Researcher: The target is a phage protein from Weissella, with this sequence: MKAIKKPIPVDVWQAVAEKQFNGKTFIVIDGADPDEVKKLVAEGYKSIGNQKDLHFEVETLEGTMRGEIDDYLVRGVQGELYVIKKYIFEQTYDVIG

The starting binder is a nanobody: QVQLVESGGGLVQAGGSLRLSCAASGRTRSIFSMGWFRQAPGKEREFVAVVLWIDGDTDYAHSVKGRFTISRDNAKNTVYLQMNSLKPEDTAVYYCAVELATSKSGEYDYWGQGTQVTVSS

Here is the predicted structure of the unmutated complex.
Amino acid sequence: MKAIKKPIPVDVWQAVAEKQFNGKTFIVIDGADPDEVKKLVAEGYKSIGNQKDLHFEVETLEGTMRGEIDDYLVRGVQGELYVIKKYIFEQTYDVIG
Amino acid sequence: QVQLVESGGGLVQAGGSLRLSCAASGRTRSIFSMGWFRQAPGKEREFVAVVLWIDGDTDYAHSVKGRFTISRDNAKNTVYLQMNSLKPEDTAVYYCAVELATSKSGEYDYWGQGTQVTVSS
């Protein structure tokens, strides 16, 4: 049996930059306003590291997923957060909005 | 593309107050910070104040700390600069500027038209 996955849109955010402000260093995700960032943190997103090992992580039921600058944070159709590598996202997704 | 519209400048006597506004439109979900800069005649443009979009943290130039307050209204994508205890040396064109999430740290890619503030003695 063969099947084609239904094209259901999901929310995505790209980690785009290392930023520094008042002694704080963090990864910035593009496309999220402050309220959305707070929600993502509550759902398991966090920015981790220092200048030598800056990355983000997502806590999942199967453990912690690691993402780097340029990778994507995704909220799946069931509301679950996960990480997709940049090159995989570019091969498998169309940005629609 | 972020568009910035400034208002609130004018003429005021020393010791007075003014409130500047800057409304952002366009790709406002890409904003990392919004700030105010100023340029007096014959001088270089200088930093005044900035507020981060992510957590509301602020920073100020030493020359205005304690007299100026930057604030934001997330619902309106607007920042304000409350300027109290104004001095003649505060006379300048005040510019609103945006640093995007995608910008290099400390680089401001979008600027307003400027609004004149004149403080008479």
């Amino acid at each position: 049996m063969k099947a084609i996955k239904k094209p259901i849109p999901v929310d995505v955010w790209q980690a785009v930059a290392e930023k520094q402000f008042n002694g704080k260093t963090f990864i910035v995700i593009d496309g999220a306003d402050p309220d959305e960032v707070k929600k993502l943190v509550a759902e398991g997103y966090k920015s981790i590291g220092n200048q030598k090992d800056l990355h983000f992580e997502v806590e999942t039921l199967e453990g912690t997923m690691r993402g780097e600058i340029d990778d994507y944070l995704v909220r799946g159709v069931q509301g679950e957060l996960y990480v997709i590598k940049k090159y995989i996202f570019e091969q498998t997704y169309d940005v629609i909005g | 593309q972020v568009q910035l519209v400034e208002s609130g400048g004018g003429l005021v006597q020393a010791g007075g107050s003014l409130r500047l506004s800057c409304a952002a439109s366009g790709r406002t979900r890409s904003i990392f910070s919004m700030g105010w800069f100023r340029q007096a005649p014959g001088k270089e443009r200088e930093f005044v104040a900035v507020v981060l979009w992510i957590d509301g943290d602020t920073d100020y130039a030493h020359s205005v700390k304690g007299r100026f307050t930057i604030s934001r209204d997330n619902a309106k994508n607007t920042v304000y600069l409350q300027m109290n205890s104004l001095k003649p040396e505060d006379t300048a064109v005040y510019y609103c500027a945006v640093e995007l999430a995608t910008s290099k740290s400390g680089e401001y890619d979008y600027w307003g038209q400027g609004t004149q503030v004149t403080v008479s003695s």

Modeller: All structures and mutation effects here come from computation, and none from experiment.

Researcher: Numbering each chain sequentially, what does S103M in the binder's CDR3 do?

Modeller: It scores below the starting design, which remains the baseline. Ser103 uses its backbone to hydrogen-bond to the target's Lys19. The methionine mutant has no reliable pose, so I can only infer that a long, nonpolar side chain suits this spot poorly.

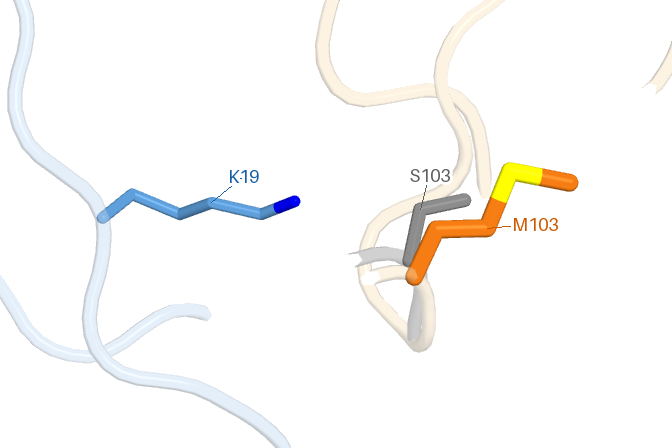
S103M laid onto the earlier design's pose near target Lys19, with the old side chain gray, the new one orange and the target blue. The close-ups each come from a single predicted structure, whose polar contacts are dashed; a bond that most other predictions lack is treated as absent in the text.

Researcher: What about reversing a charge in CDR2 with D55K?

Modeller: The predicted effect is neutral, so Asp55 stays. The aspartate forms a salt bridge with the target's Lys24, whereas lysine lies against the target's Phe26. Elsewhere, binder Ile54 gains contact with target Pro34, and binder Thr58 loses its backbone hydrogen bond to target Asn22. The added packing may offset the lost polar contacts.

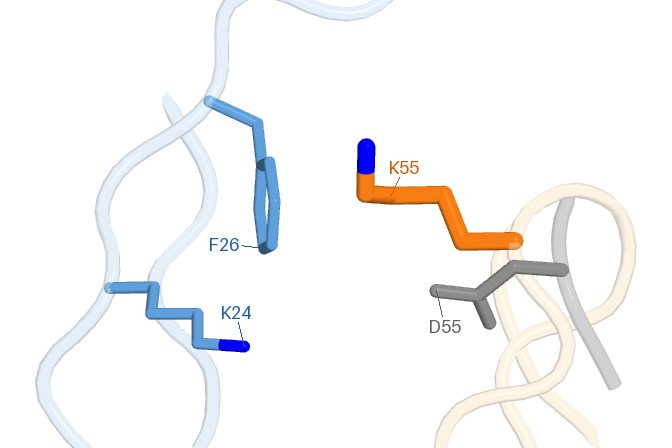
D55K with the target's Lys24 and Phe26.

Researcher: How does Y108F in CDR3 fare?

Modeller: This mutant scores above the baseline and takes its place. The mutation removes a hydroxyl and keeps the aromatic ring. Neither residue touches the target consistently, so the contacts don't explain the gain.

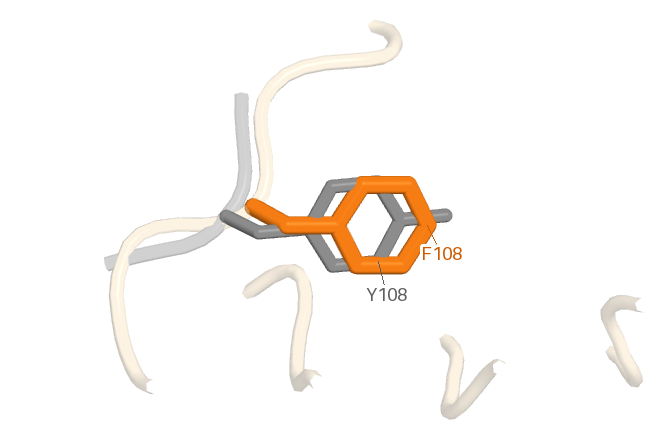
Y108F, with no target residue near enough to draw.

Researcher: With Phe108 in place, what does S103N do?

Modeller: It scores about level with the baseline, and serine is kept. Asparagine makes the same backbone hydrogen bond to the target's Lys19. Taken with the methionine mutant, this suggests that the position accepts compact polar side chains, even though the bond itself comes from the main chain.

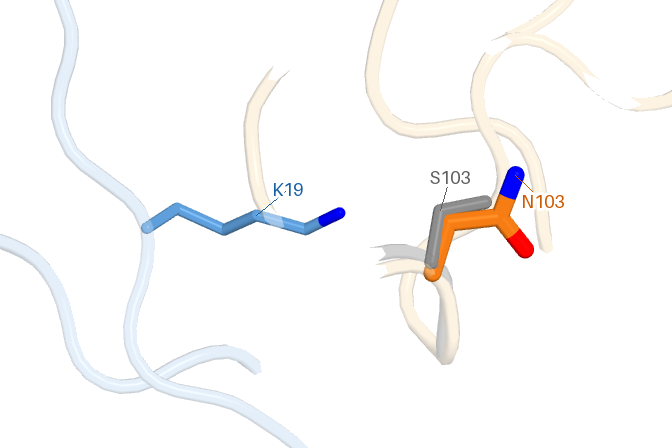
S103N beside the target's Lys19.

Researcher: And D57T, in CDR2?

Modeller: The predicted effect is strongly negative. Asp57 rests against the target's Phe21, hydrogen-bonds to its Asn22 and forms a salt bridge with its Lys24. The mutant's placement is uncertain, but threonine is uncharged and branches close to the backbone, so it probably cannot fill all those roles.

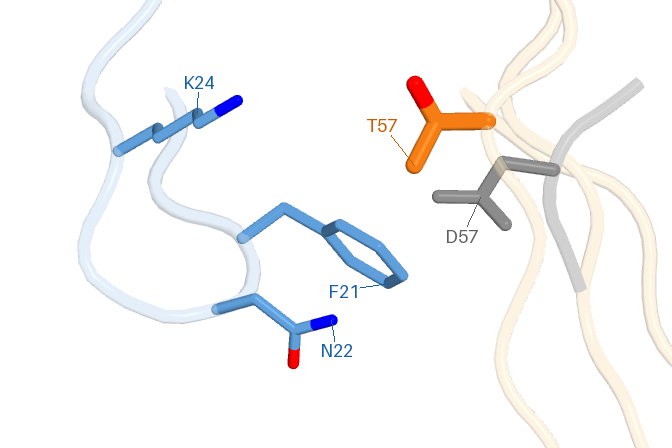
D57T with the target's Phe21, Asn22 and Lys24.

Researcher: What happens with R27M in CDR1?

Modeller: That one scores below the baseline. Arg27 pairs its positive charge with the target's Asp30. Methionine is also long and flexible, but it cannot form a salt bridge. That is the likely cost, though there is no dependable pose to confirm it.

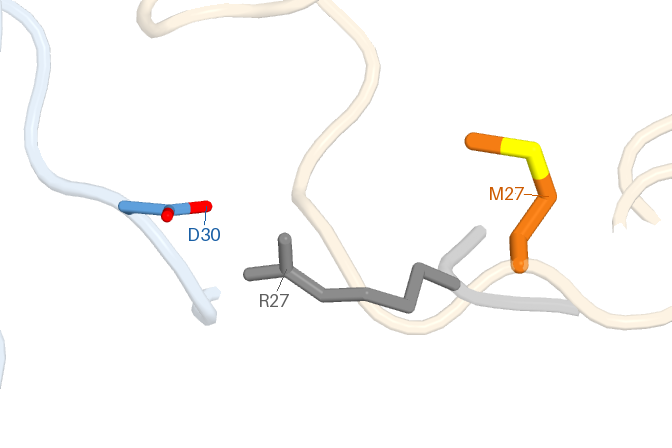
R27M laid onto the earlier design's pose, near the target's Asp30.

Researcher: How about L52F in CDR2?

Modeller: It scores far below the baseline. Leu52 sits against Phe21, on a strand of the target. Phenylalanine keeps the hydrophobic character but is larger and more rigid, and the mutant has no clear placement. My inference is that the space beside Phe21 fits leucine and is too tight for another ring.

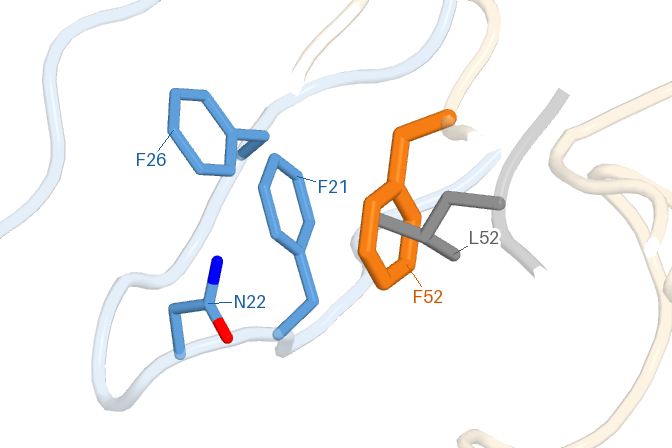
L52F with the target's Phe21, Asn22 and Phe26.

Researcher: What does L100K do in CDR3?

Modeller: Its predicted effect is negative. Leu100 contacts the target's Lys19 through a backbone hydrogen bond, and the mutant's contacts can't be assigned reliably. An added positive charge might be unwelcome near that lysine, or the longer side chain might disturb the loop that presents the bond.

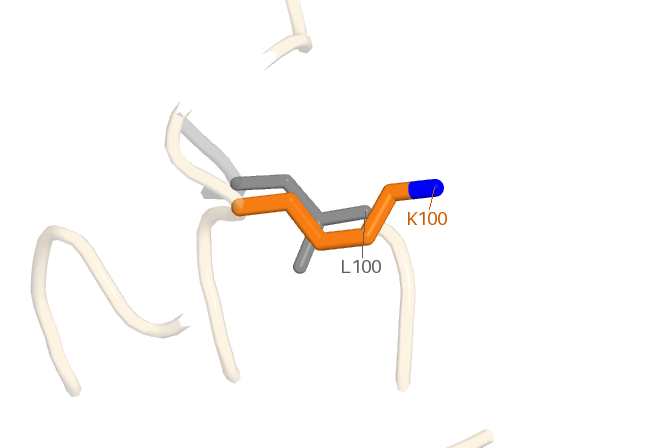
L100K, with no target residue close enough to show.

Researcher: And next door, A101D?

Modeller: The mutant scores below the baseline. Ala101 tucks its methyl group against the target's Asp30. Aspartate would bring both extra bulk and a like charge to that carboxylate. Repulsion or crowding is plausible, although the predicted pose is too uncertain to show either.

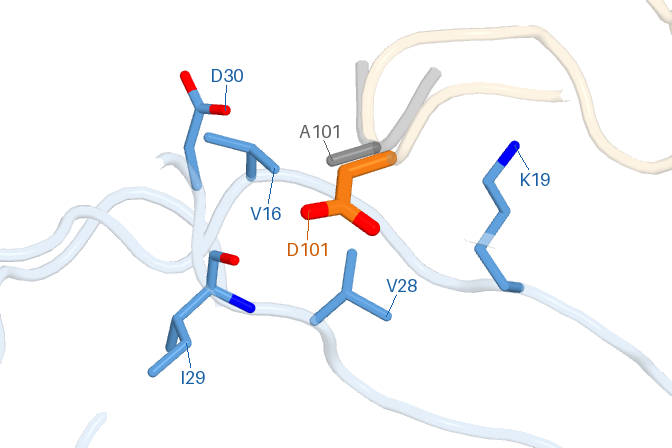
A101D among the target's Val16, Lys19, Val28, Ile29 and Asp30.

Researcher: Back at position 100, what about L100T?

Modeller: There is essentially no predicted change, and leucine stays. Threonine preserves the backbone hydrogen bond to the target's Lys19. Since a smaller, more polar residue does about as well, leucine's hydrophobic bulk seems to add little here.

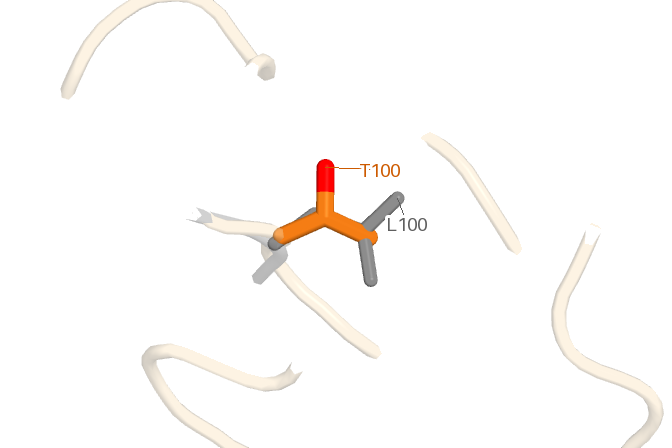
L100T, with no target residue within drawing range.

Researcher: What is the effect of S30N in CDR1?

Modeller: It is predicted to be negative. The binder's Ser30 hydrogen-bonds to the target's Asp30. Asparagine can donate hydrogen bonds too, but its donor lies farther from the backbone. With no trustworthy pose for the mutant, I can only suggest that serine's short reach fits better.

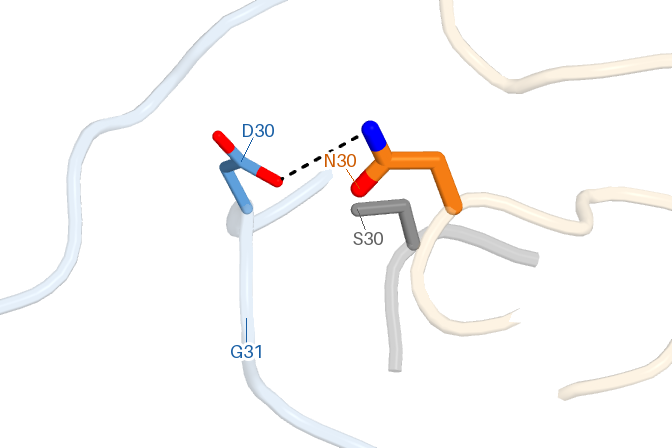
S30N with the target's Asp30 and Gly31.

Researcher: And a positive charge there, with S30K?

Modeller: It also scores below the baseline. In principle, lysine could replace serine's hydrogen bond with a salt bridge to the target's Asp30, but no convincing arrangement emerges. Both larger replacements lose ground, which suggests that size matters more here than complementary charge.

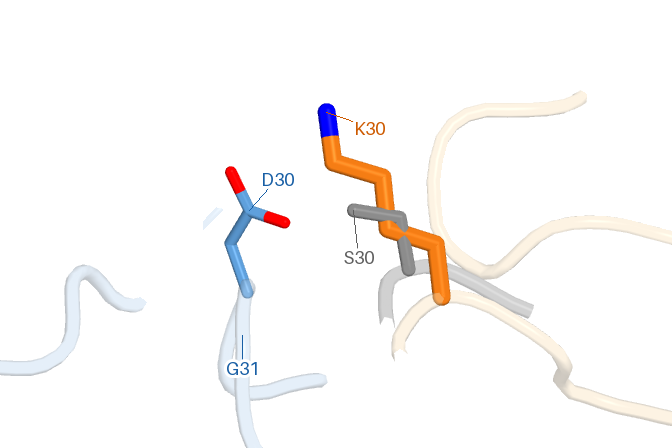
S30K with the target's Asp30 and Gly31.

Researcher: How does L100F compare?

Modeller: This mutant scores far below the baseline. Its pose is unresolved, so I can't say whether the backbone hydrogen bond to the target's Lys19 survives. With threonine tolerated and lysine and phenylalanine disfavored, a long or bulky side chain may distort this part of CDR3.

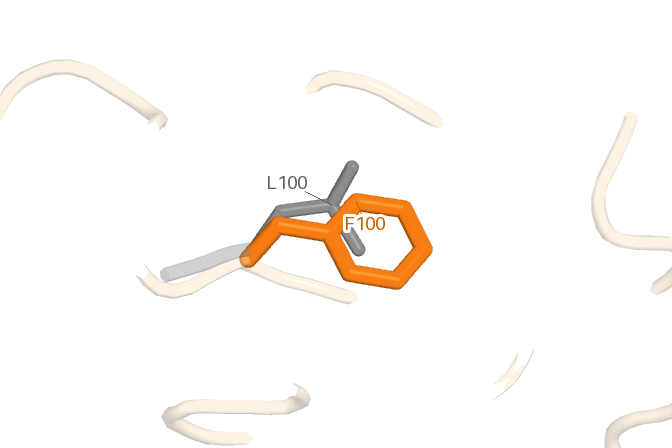
L100F laid onto the earlier design's pose, with no target residue near enough to draw.

Researcher: What about I54P in CDR2?

Modeller: The predicted effect is large and negative. Ile54 makes a hydrophobic contact with Val37, in a helix of the target, while the proline mutant can't be placed with confidence. Proline has less reach, restricts the backbone and lacks an amide hydrogen, so it could both remove that contact and reshape the loop.

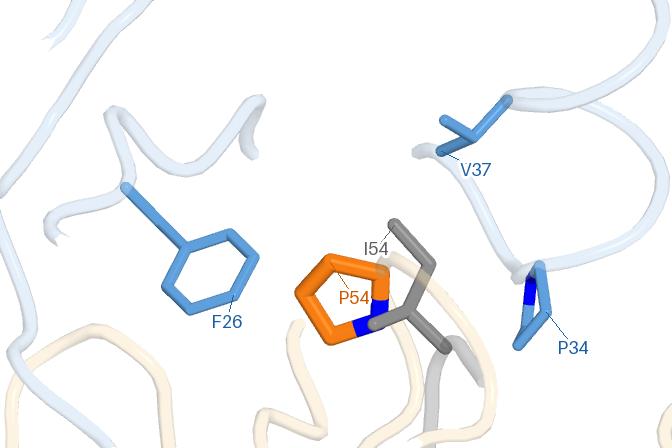
I54P with the target's Phe26, Pro34 and Val37.

Researcher: And D59G, further along CDR2?

Modeller: It scores below the baseline, where Asp59 only grazes the target's Phe21 and Asn22. Such light contacts don't readily explain the drop, and the mutant offers no firm pose to compare. Glycine's flexibility might loosen the neighboring stretch of CDR2.

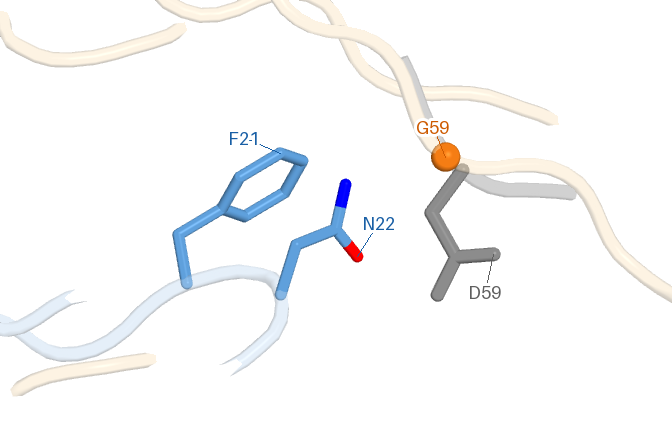
D59G near the target's Phe21 and Asn22.

Researcher: What does R29I do in CDR1?

Modeller: Its predicted effect is sharply negative. Arg29 lies along a target loop, touching Gly31, hydrogen-bonding to that residue's backbone and forming a salt bridge with Asp33. The mutant's contacts are uncertain. Isoleucine is shorter, branched and nonpolar, probably a poor match for this acidic loop.

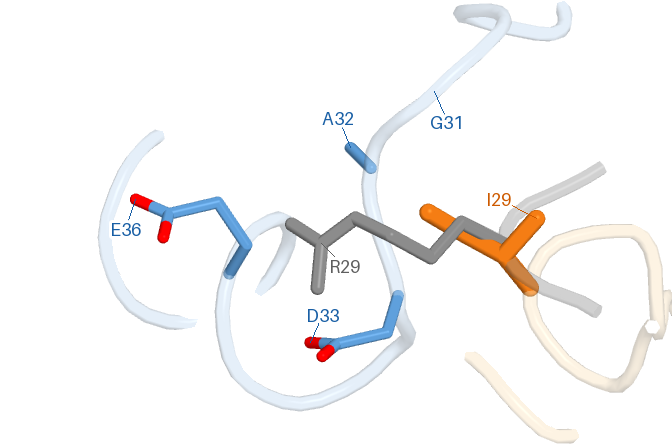
R29I with the target's Gly31, Ala32, Asp33 and Glu36.

Researcher: And R29K at the same position?

Modeller: It scores above the baseline, so Lys29 is carried forward alongside Phe108. Lysine still rests against the target's Gly31, and the two share a hydrogen bond between their backbones. The salt bridge with the target's Asp33 is gone, so it is apparently dispensable. Considering isoleucine too, I infer that a flexible, positive side chain suits this site, and that the slimmer lysine may fit more easily.

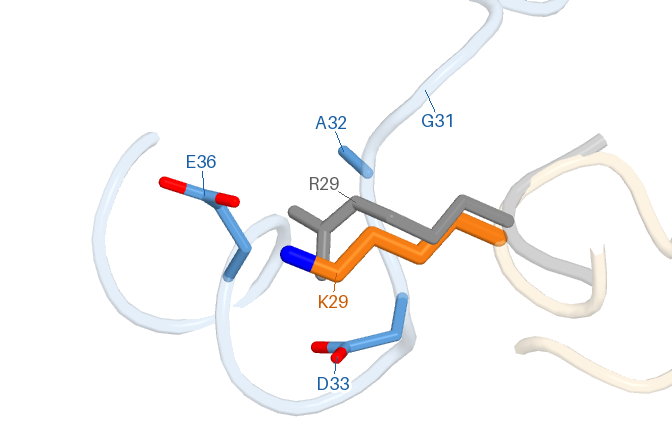
R29K with the target's Gly31, Ala32, Asp33 and Glu36.

Researcher: On that baseline, what does S33T in CDR1 do?

Modeller: The predicted effect is positive, and the mutation is kept. The binder's Ser33 has no lasting contact with the target, whereas threonine, with its extra methyl group, meets the target's Phe21. Binder Arg27 also regains its salt bridge with target Asp30, while binder Ser105 loses its contact with target Lys19 and its hydrogen bond to the backbone of target Gln20. Fuller packing around Phe21 is a likely reason for the gain, though the other shifts may contribute.

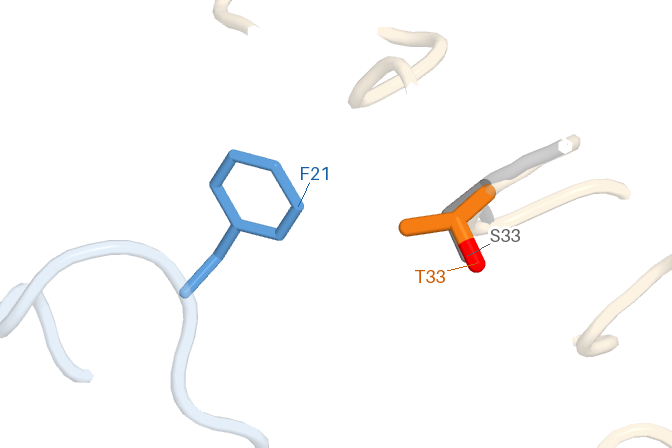
S33T beside the target's Phe21.

Researcher: Which design comes out best overall?

Modeller: The one carrying R29K, S33T and Y108F. It scores far above the starting design, and its interface is predicted with moderate confidence. Its sequence is: QVQLVESGGGLVQAGGSLRLSCAASGRTKSIFTMGWFRQAPGKEREFVAVVLWIDGDTDYAHSVKGRFTISRDNAKNTVYLQMNSLKPEDTAVYYCAVELATSKSGEFDYWGQGTQVTVSS

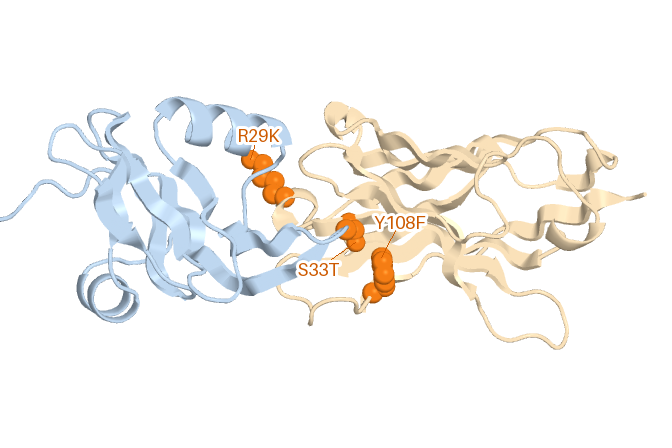
The whole final complex, with the target pale blue, the binder pale orange and the side chains changed by R29K, S33T and Y108F as orange spheres.

Researcher: So what does this target want from a binder?

Modeller: The predictions favor closely fitted packing around the target's Phe21, supplied by the binder's Thr33, Val50, Leu52 and Asp57. Asp57 also reaches the target's Asn22 and Lys24, and appears much harder to replace than the binder's Asp55. Hydrophobic contact continues from binder Trp53 and Ile54 to target Pro34 and Val37, and from binder Phe32 to target Lys19 and Val28, although Phe32, Val50 and Trp53 are untested by mutation.

Along the target's acidic stretch from Asp30 to Asp33, they favor flexible, positive side chains at binder positions 27 and 29, with lysine preferred at 29, and a small hydrogen-bonding serine at 30. CDR3 holds the target's Lys19 through a salt bridge from Glu99 and through the backbones of residues 100 and 103. Leucine or threonine serves at 100, and serine or asparagine at 103. Phenylalanine is preferred to tyrosine at 108, for reasons the contacts don't reveal.

On the binder, the predictions argue against an aromatic ring at 52 or 100, lysine at 100, methionine at 103, larger residues at 30, and an acid at 101 facing the target's Asp30. They also disfavor proline at 54, glycine at 59, and giving up the charge at 27, 29 or 57.